# Reading a minibinder's interface with triosephosphate isomerase

The target is triosephosphate isomerase from Stramenopiles.

Target sequence: MARKFLIGGNWKCNGTRENVAALVEVLNEGGEFPDNAEVVVAPPSIFLQTVKDTIRPDIKVSTQNVGKNVRPGAYTGELCASMIKDFGVEWVITGHSERRVGFGCAGESSDLIAEKSKVALDCGLNVIMCIGESLAVREANQTLELVLEDHMAAFLKTLEEADWSRVVVAYEPVWAIGTGVTASPAQAQEVHSAIRAWVGEKVSPAVAESLRIIYGGSVKSSNAAELATCPDIDGFLVGGASLKPDFVDIIKAVEGK

Starting binder: MDLIKLLAEKTREIAAKFGVTAEEAEQFRYLNASDLDETEDGEFDPELMRSLSPREQDMLEELLEMREELKRLNAEQERRARQ

The two are predicted to dock like this:
């Protein structure tokens, strides 16, 4: 059975009540999505209720983060996984490159990200787990060392084999984001293929075959169709274009692919 | 031409000019300009520029100029590869 594309829209820290309502209307009026596409959007936390209540039912909602706490309690400000599940949201994003960088404070470690992911999976949530290398790592030809033996290895030691059925991995070539240099489809495919092979070896061939590995570099309507032809690119984690009507075009670009 | 190597070299040059590490310059660019690639025109928010110190404004302007040049080189390299 072919893997279903996942098209994720990460709105990041953007929006007003008016902008969010307008974007939801654009998405709701986007017409029929391809049968082979699953669509998820991740609004800021303060807009989760409004988006969940107004968006078309074939678009699912995700949080942009989750707390590591197993249950509610002394975790002021955190999004507890059990509370997310109770709220009726089924997706979370963990380890986005912006959170690994840290916003001028200490960024999240791979071990913390794996811990958050496990807590969310134990609550029955689906997790988009983000990985990817900086410019310095890429220039040093250490991409696979970092991505596999640091980022993915943290998940391997923390997750049980059954957990992988609710995981999607997002590869973010950080060196290509905002730099004017794009990751070519071949460069993206090379890393996606290496991730899948590594999962086949370290977890199981069955998990590798079913795992969706989505591309979290720069995606826009003009390049989405070509990227979708890559055998090991199972969708996208879209940033800025997810805040624009272009997102509908990106979703439709996977039709027939 | 290896555009990743060129990007890294220019990032180091800009970082040195402003007295920061290459990693700090890369992170600064990432946090301030990451979503520009996902539009055809790189729609930069002028309000972002006003939120930065004068030194940060100067550094971001240099990083954005570098981005535009690399974007042109990247597009040219892609055109040649298709011919």

All structures and changes in binding described here are predictions, not measurements.

## Around the target's 177–182 loop

Good or bad for predicted binding: the binder mutations I4A+L7Y+D37W?

Result: Very bad. In the starting binder, I4 and L7 of helix 1 rest against target R138, W175, L135, T179 and V181, while D37 of helix 2 hydrogen-bonds to the target's G178 backbone. The variant cannot be placed reliably. Shrinking one hydrophobic side chain, enlarging another and replacing a hydrogen-bond acceptor could each spoil the fit.

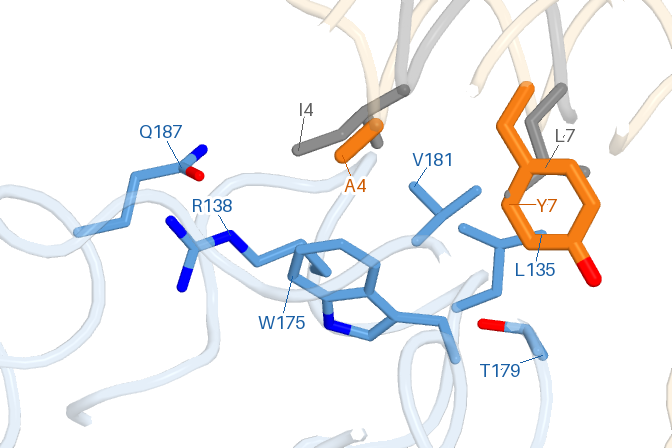
L7Y and I4A near target L135, R138, W175 and V181, with old side chains gray, new ones orange and target residues blue. These views use one predicted model apiece and draw its polar contacts as dashes; the description keeps to bonds found in a majority of the models.

Would L31Q+R67Y+N74Q be expected to bind less well than the starting design?

Result: Yes, less well. On helix 2, L31 lies against target V101 and F103, whereas polar Q31 only grazes that patch. On helix 4, Y67 keeps the arginine's contact with target T179 but loses G178. Q74 reaches target V181 and bonds to the T182 backbone, yet binder L3 and L7 both leave V181. Lost packing may outweigh the gain.

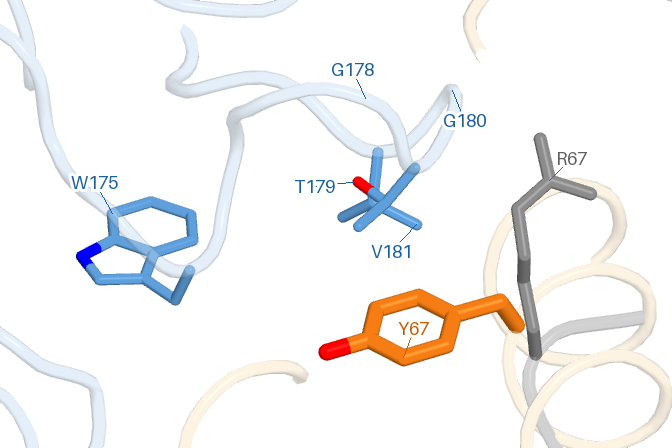
R67Y beside target G178, T179 and G180.

Does Y30L+L70T+N74Q bind less well in the model than the starting design?

Result: No, it binds better and becomes the best design so far. On helix 2, L30 gives up the tyrosine's hydrogen bond to target S97 but still touches E98, V101 and I177. On helix 4, T70 trades packing on target V181 for a bond to the T179 backbone, while Q74 covers V181 and bonds to the T182 backbone. Glycine-rich loops often expose backbone groups, which may explain why polar partners suit this one.

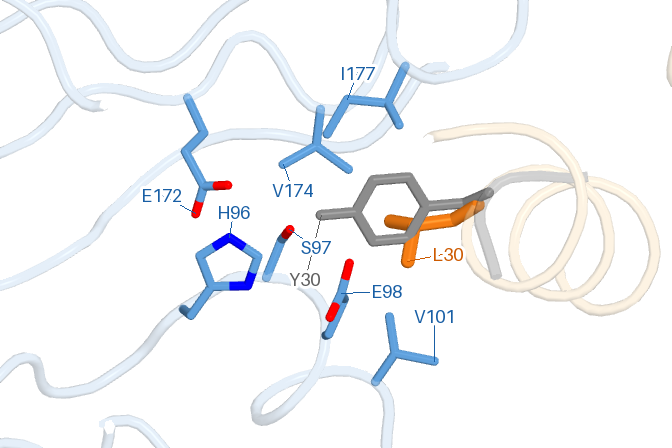
Y30L among target S97, E98, V101, V174 and I177.

If N32F+K71A were made, would predicted binding suffer?

Result: Yes, it would. Binder position 32 has no lasting target contact with either side chain, and A71 touches target G180 just as the lysine does. Binder A33 slips off target G178 while L30 gains packing, so the contacts offer no clear explanation.

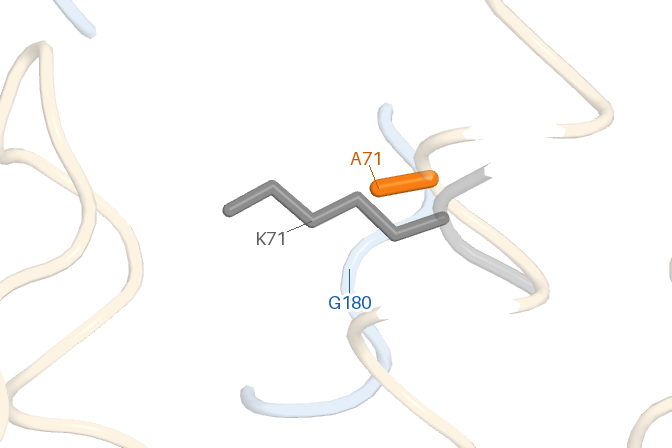
K71A next to target G180.

Before I order R29K+T39V+R67K, is it expected to hurt binding?

Result: Yes, badly. R29 on helix 2 bonds to the target's I177 backbone and lies along G178 and T179, whereas K29 keeps only T179. K67 also loses target G178, and binder D37 loses its bond there. Binder loop position 39 stays peripheral. Both lysines preserve the charge, so arginine's reach and flat, hydrogen-bonding tip may be what is missed.

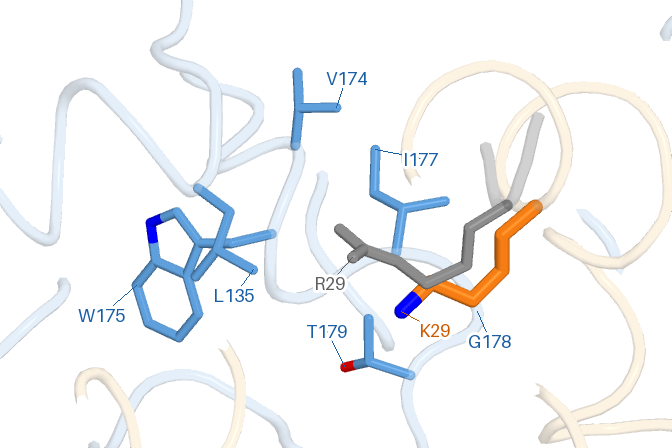
R29K beside target I177, G178 and T179.

Good or bad for modelled binding: E26V+D35G+D37L?

Result: Very bad, with no dependable bound arrangement. These helix 2 mutations remove the carboxylates that bond to the target backbone, E26 at L135 and D37 at G178. Hydrophobic side chains cannot replace such bonds. Binder D35 only brushes target K12, but glycine there could loosen the helix.

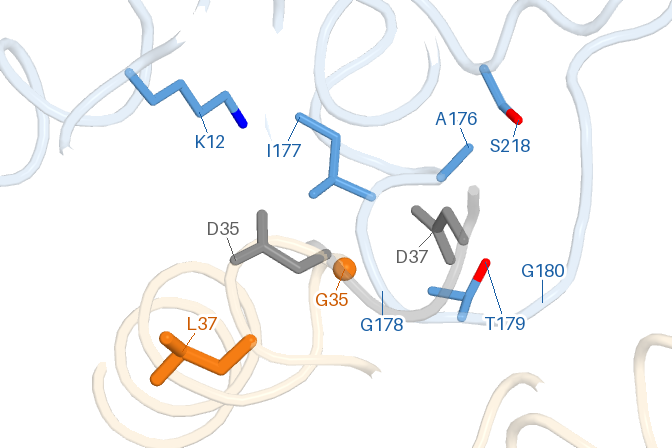
D37L and D35G near target K12 and G178, with the variant laid onto the earlier design's pose.

Would S34D+R67H be expected to bind less well than the best design so far?

Result: No, it would bind better, and both mutations carry forward. On helix 2, a serine that merely skims the target becomes an aspartate forming a salt bridge with target K12. H67 preserves the arginine's packing along target G178, T179 and G180 and adds a bond to the G180 backbone. Either gain could be responsible.

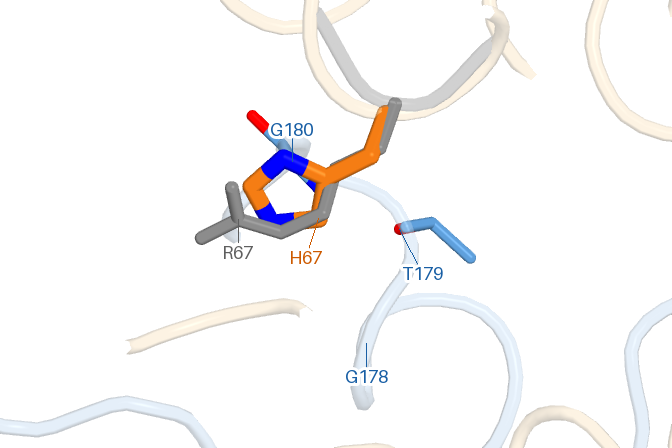
R67H against target G178, T179 and G180.

## Helix 2 and its neighbours

Does L30A+E38D+M66Y bind less well in the model than the best design so far?

Result: Yes, far less well. Binder L30 nestles among target S97, E98, V101, V174 and I177, and alanine holds none of them. D38 keeps the glutamate's salt bridge to target K244, while position 66 on helix 4 loses only a faint touch on target T179. The missing hydrophobic bulk is the likeliest cause.

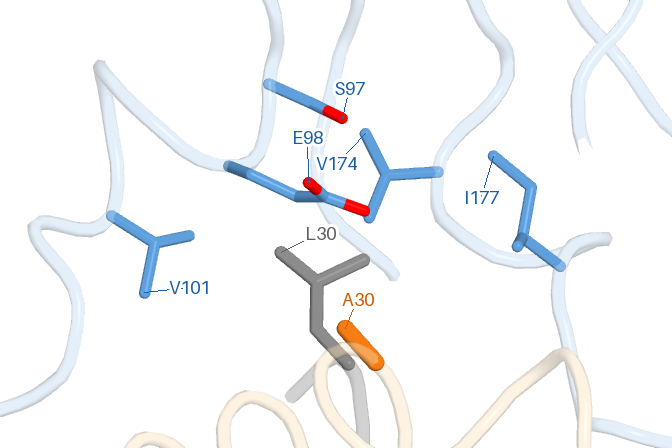
L30A facing target E98, V101, V174 and I177.

If L31I+L36K+E38I were made, would predicted binding suffer?

Result: Yes, severely. I31 adds target E98 and V101 to its F103 contact, and K36 leaves the edge of target G178 to bond with N14. But I38 cannot form the salt bridge to target K244, the binder shifts, and its L7 leaves target T179 and V181. The new contacts apparently fail to repay the displacement.

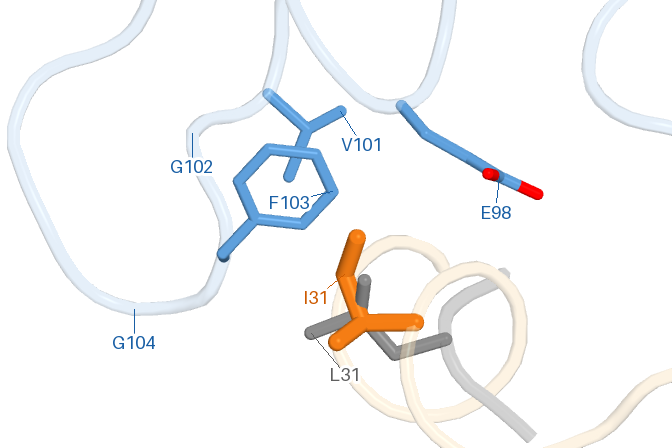
L31I near target E98, V101 and F103.

Before I order R12D+E26Y+L30Y, is it expected to hurt binding?

Result: Yes, greatly. Reversing the charge at position 12 of helix 1 removes a salt bridge with target E139, and Y26 loses the glutamate's bond to the target's L135 backbone. Y30 regains a bond to target S97 and adds one to the E98 backbone, which seems too little compensation.

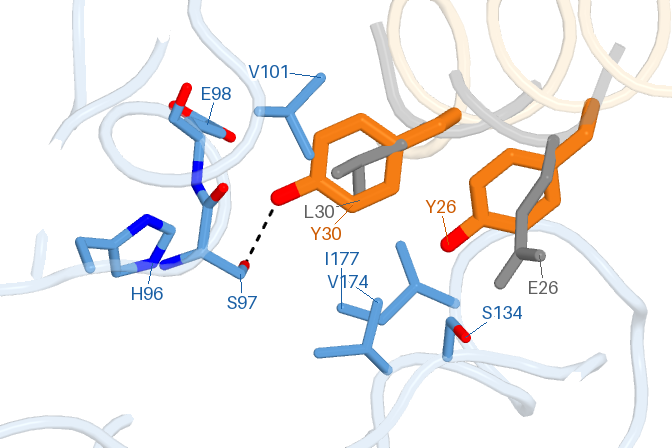
L30Y and E26Y near target S97, E98, S134 and V174.

Good or bad for predicted binding: A33G+D37L+Q74S?

Result: Very bad. G33 loses the alanine's packing on target I177, L37 cannot bond to the target's G178 backbone, and S74 seems too short to reach target V181 and T182. The loop is released at several points at once.

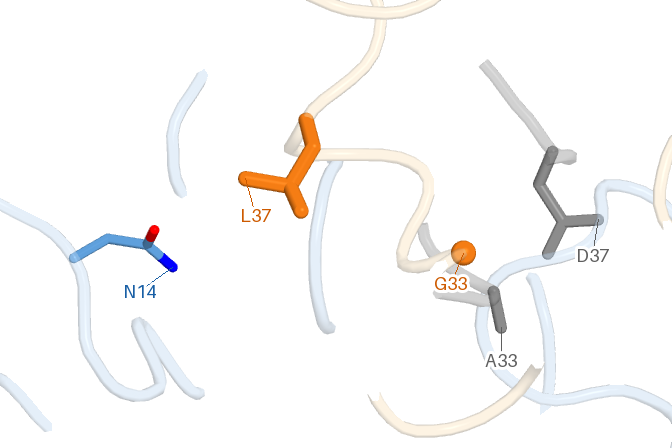
D37L and A33G with target N14, the old binder laid onto the new pose.

Would L31K+A33G+K71A be expected to bind less well than the best design so far?

Result: No, it would bind better, and all three mutations carry forward. K31 leaves target F103, G33 only skims target I177 and G178, and A71 stays on target G180. Binder L36 settles onto target G178, but L30 loses target S97 and V101, so the contacts do not explain the gain. A33G and K71A each appear in an earlier losing variant too, showing how a shared outcome can mislead about one mutation.

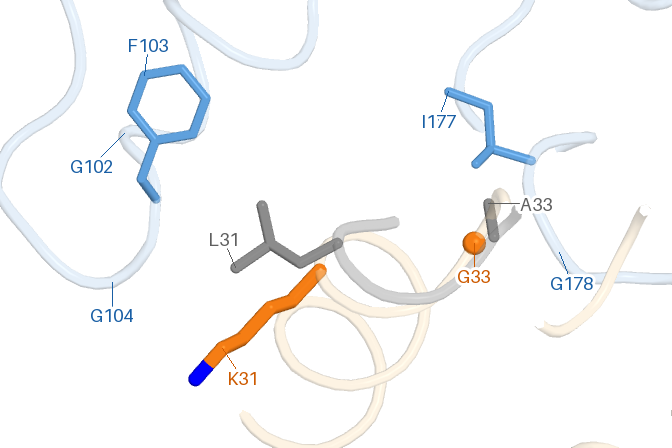
A33G and L31K near target F103, I177 and G178.

## The interface rim and positions beyond it

Does D41N+F44L+E61R bind less well in the model than the best design so far?

Result: Yes, far less well. Neither binder loop positions 41 and 44 nor position 61 on helix 4 holds the target, before or after. Yet binder L7 loses target T179 and V181, and R29 loses target G178, suggesting an indirect effect.

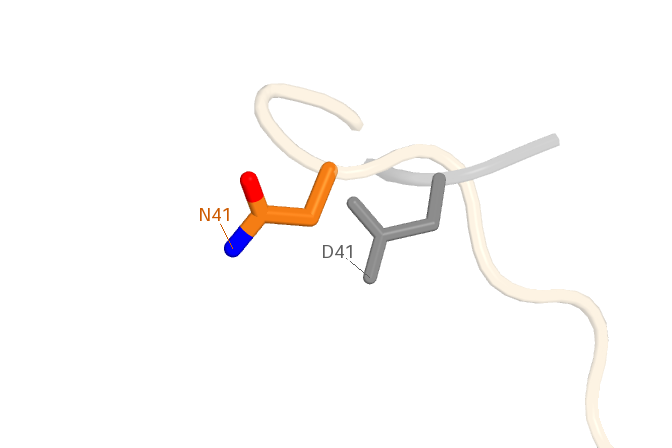
D41N, with no target residue close enough to draw.

If E61R+E62S+E68R were made, would predicted binding suffer?

Result: Yes, heavily. These helix 4 positions stay clear of the target, but binder L7 and R29 lose the same loop contacts, and R29 now bonds to the target's V174 backbone. The large swing toward positive charge may disturb how the binder's helices sit.

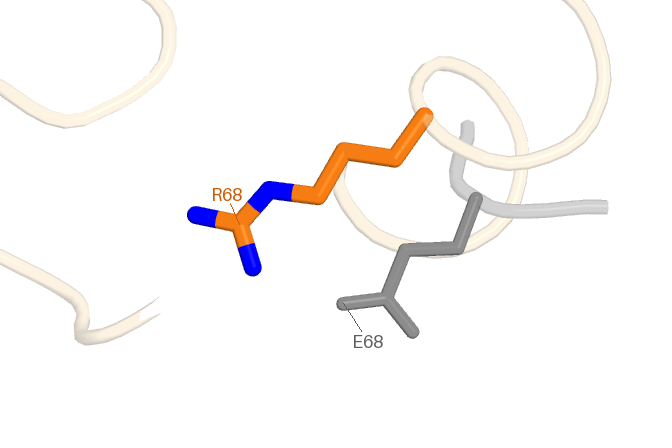
E68R, with no target residue within drawing range.

Before I order N32F+E38G+F44L, is it expected to hurt binding?

Result: No, it is essentially neutral and is not kept. Binder positions 32 and 44 remain out of contact. In the best design so far, E38 only grazes target G240, so glycine has little to lose.

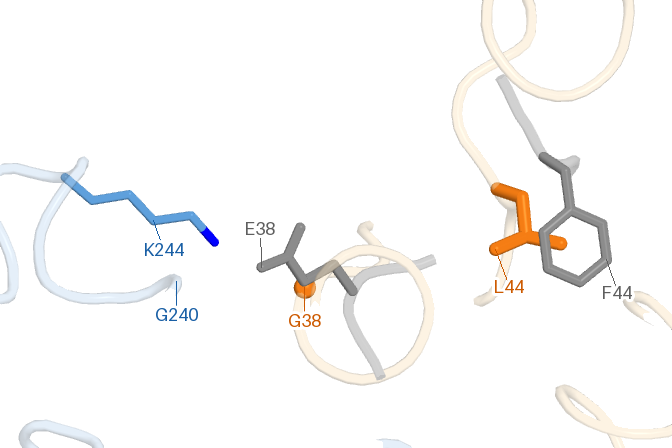
E38G and F44L, with target G240 and K244.

Good or bad for modelled binding: E61R+E68R?

Result: Very bad. Neither arginine engages the target, yet binder L7 and R29 rearrange just as they do when E62S is included. That mutation is therefore not needed for the loss.

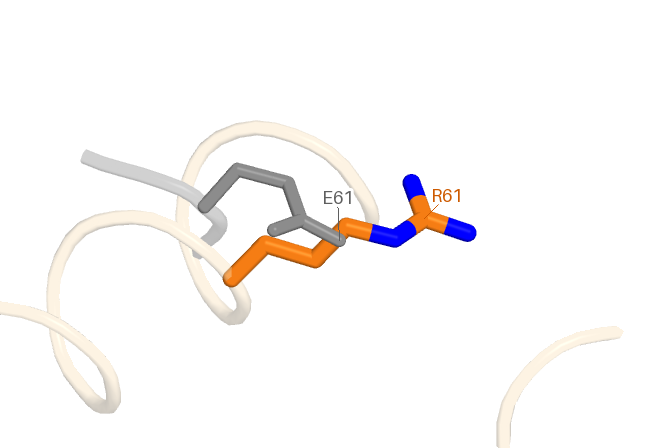
E61R, with no target residue near enough to show.

Would T39A+E61R be expected to bind less well than the best design so far?

Result: No, about as well, and it is not adopted. Neither binder position has a lasting target contact, before or after. Tolerance of E61R here casts suspicion on E68R, and on D41N since F44L is also tolerated. Either might do harm only in combination.

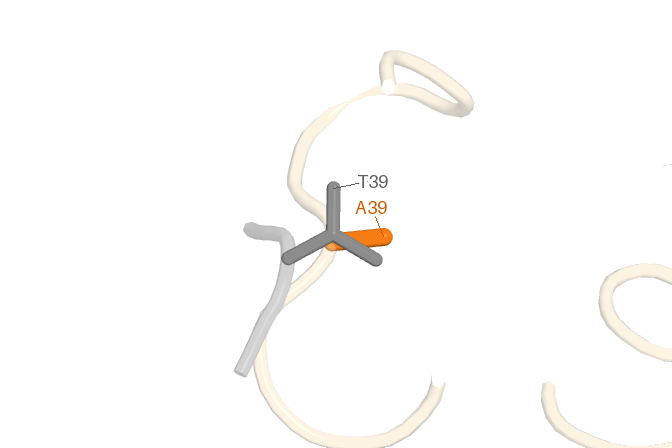
T39A, with no target residue close enough to draw.

## Where helices 2 and 4 meet the loop

Does R29V+H67R+T70L bind less well in the model than the best design so far?

Result: Yes, far less well. V29 and L70 keep some packing but lose the bonds to the target backbone at I177 and T179. R67 bonds to target G178 instead of G180, while binder D37 loses its own G178 bond. Packing seems a poor substitute for this hydrogen-bond network.

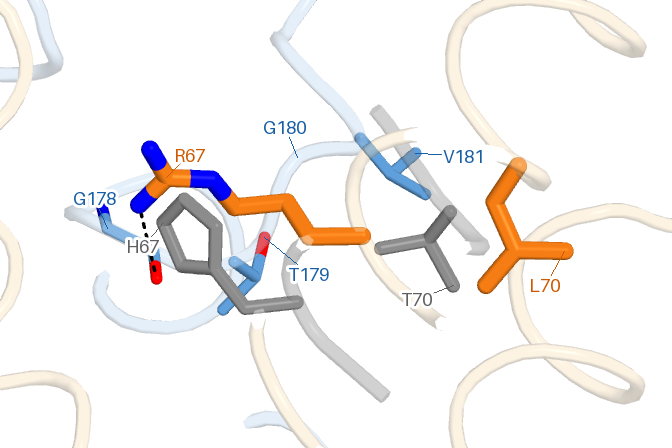
H67R and T70L along target G178, T179, G180 and V181.

## What the target asks of a binder

The best design overall carries Y30L+L31K+A33G+S34D+R67H+L70T+K71A+N74Q and is predicted to bind far better than the start, with a confidently modelled interface.

Final binder: MDLIKLLAEKTREIAAKFGVTAEEAEQFRLKNGDDLDETEDGEFDPELMRSLSPREQDMLEELLEMHEETARLQAEQERRARQ

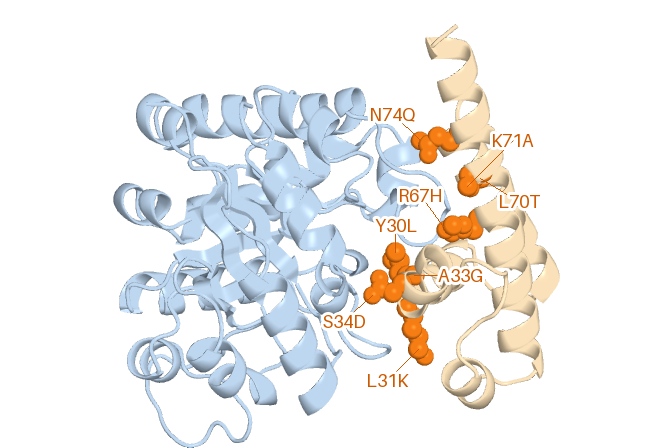
The final complex, with the target pale blue, the binder pale orange and side chains that differ from the start as orange spheres.

Because mutations come in groups, each position's role is an inference. Above all, the predictions favor polar side chains that meet the backbone of the target's 177–182 loop: binder R29 to I177, D37 to G178, T70 to T179, H67 to G180 and Q74 to T182.

They also favor aliphatic packing, with binder L3, I4 and L7 covering target L135, W175 and V181, and L30 against target V174 and I177. Around this, binder R12 pairs with target E139, D34 with target K12, and E26 with the target's L135 backbone.

The predictions disfavor variants that put hydrophobic residues at binder positions 26, 29 or 37, shrink L30 to alanine, reverse the charge of R12 or pull L7 off the loop. Even away from the interface, changes that add up to much more positive charge, such as E61R+E68R, are best avoided.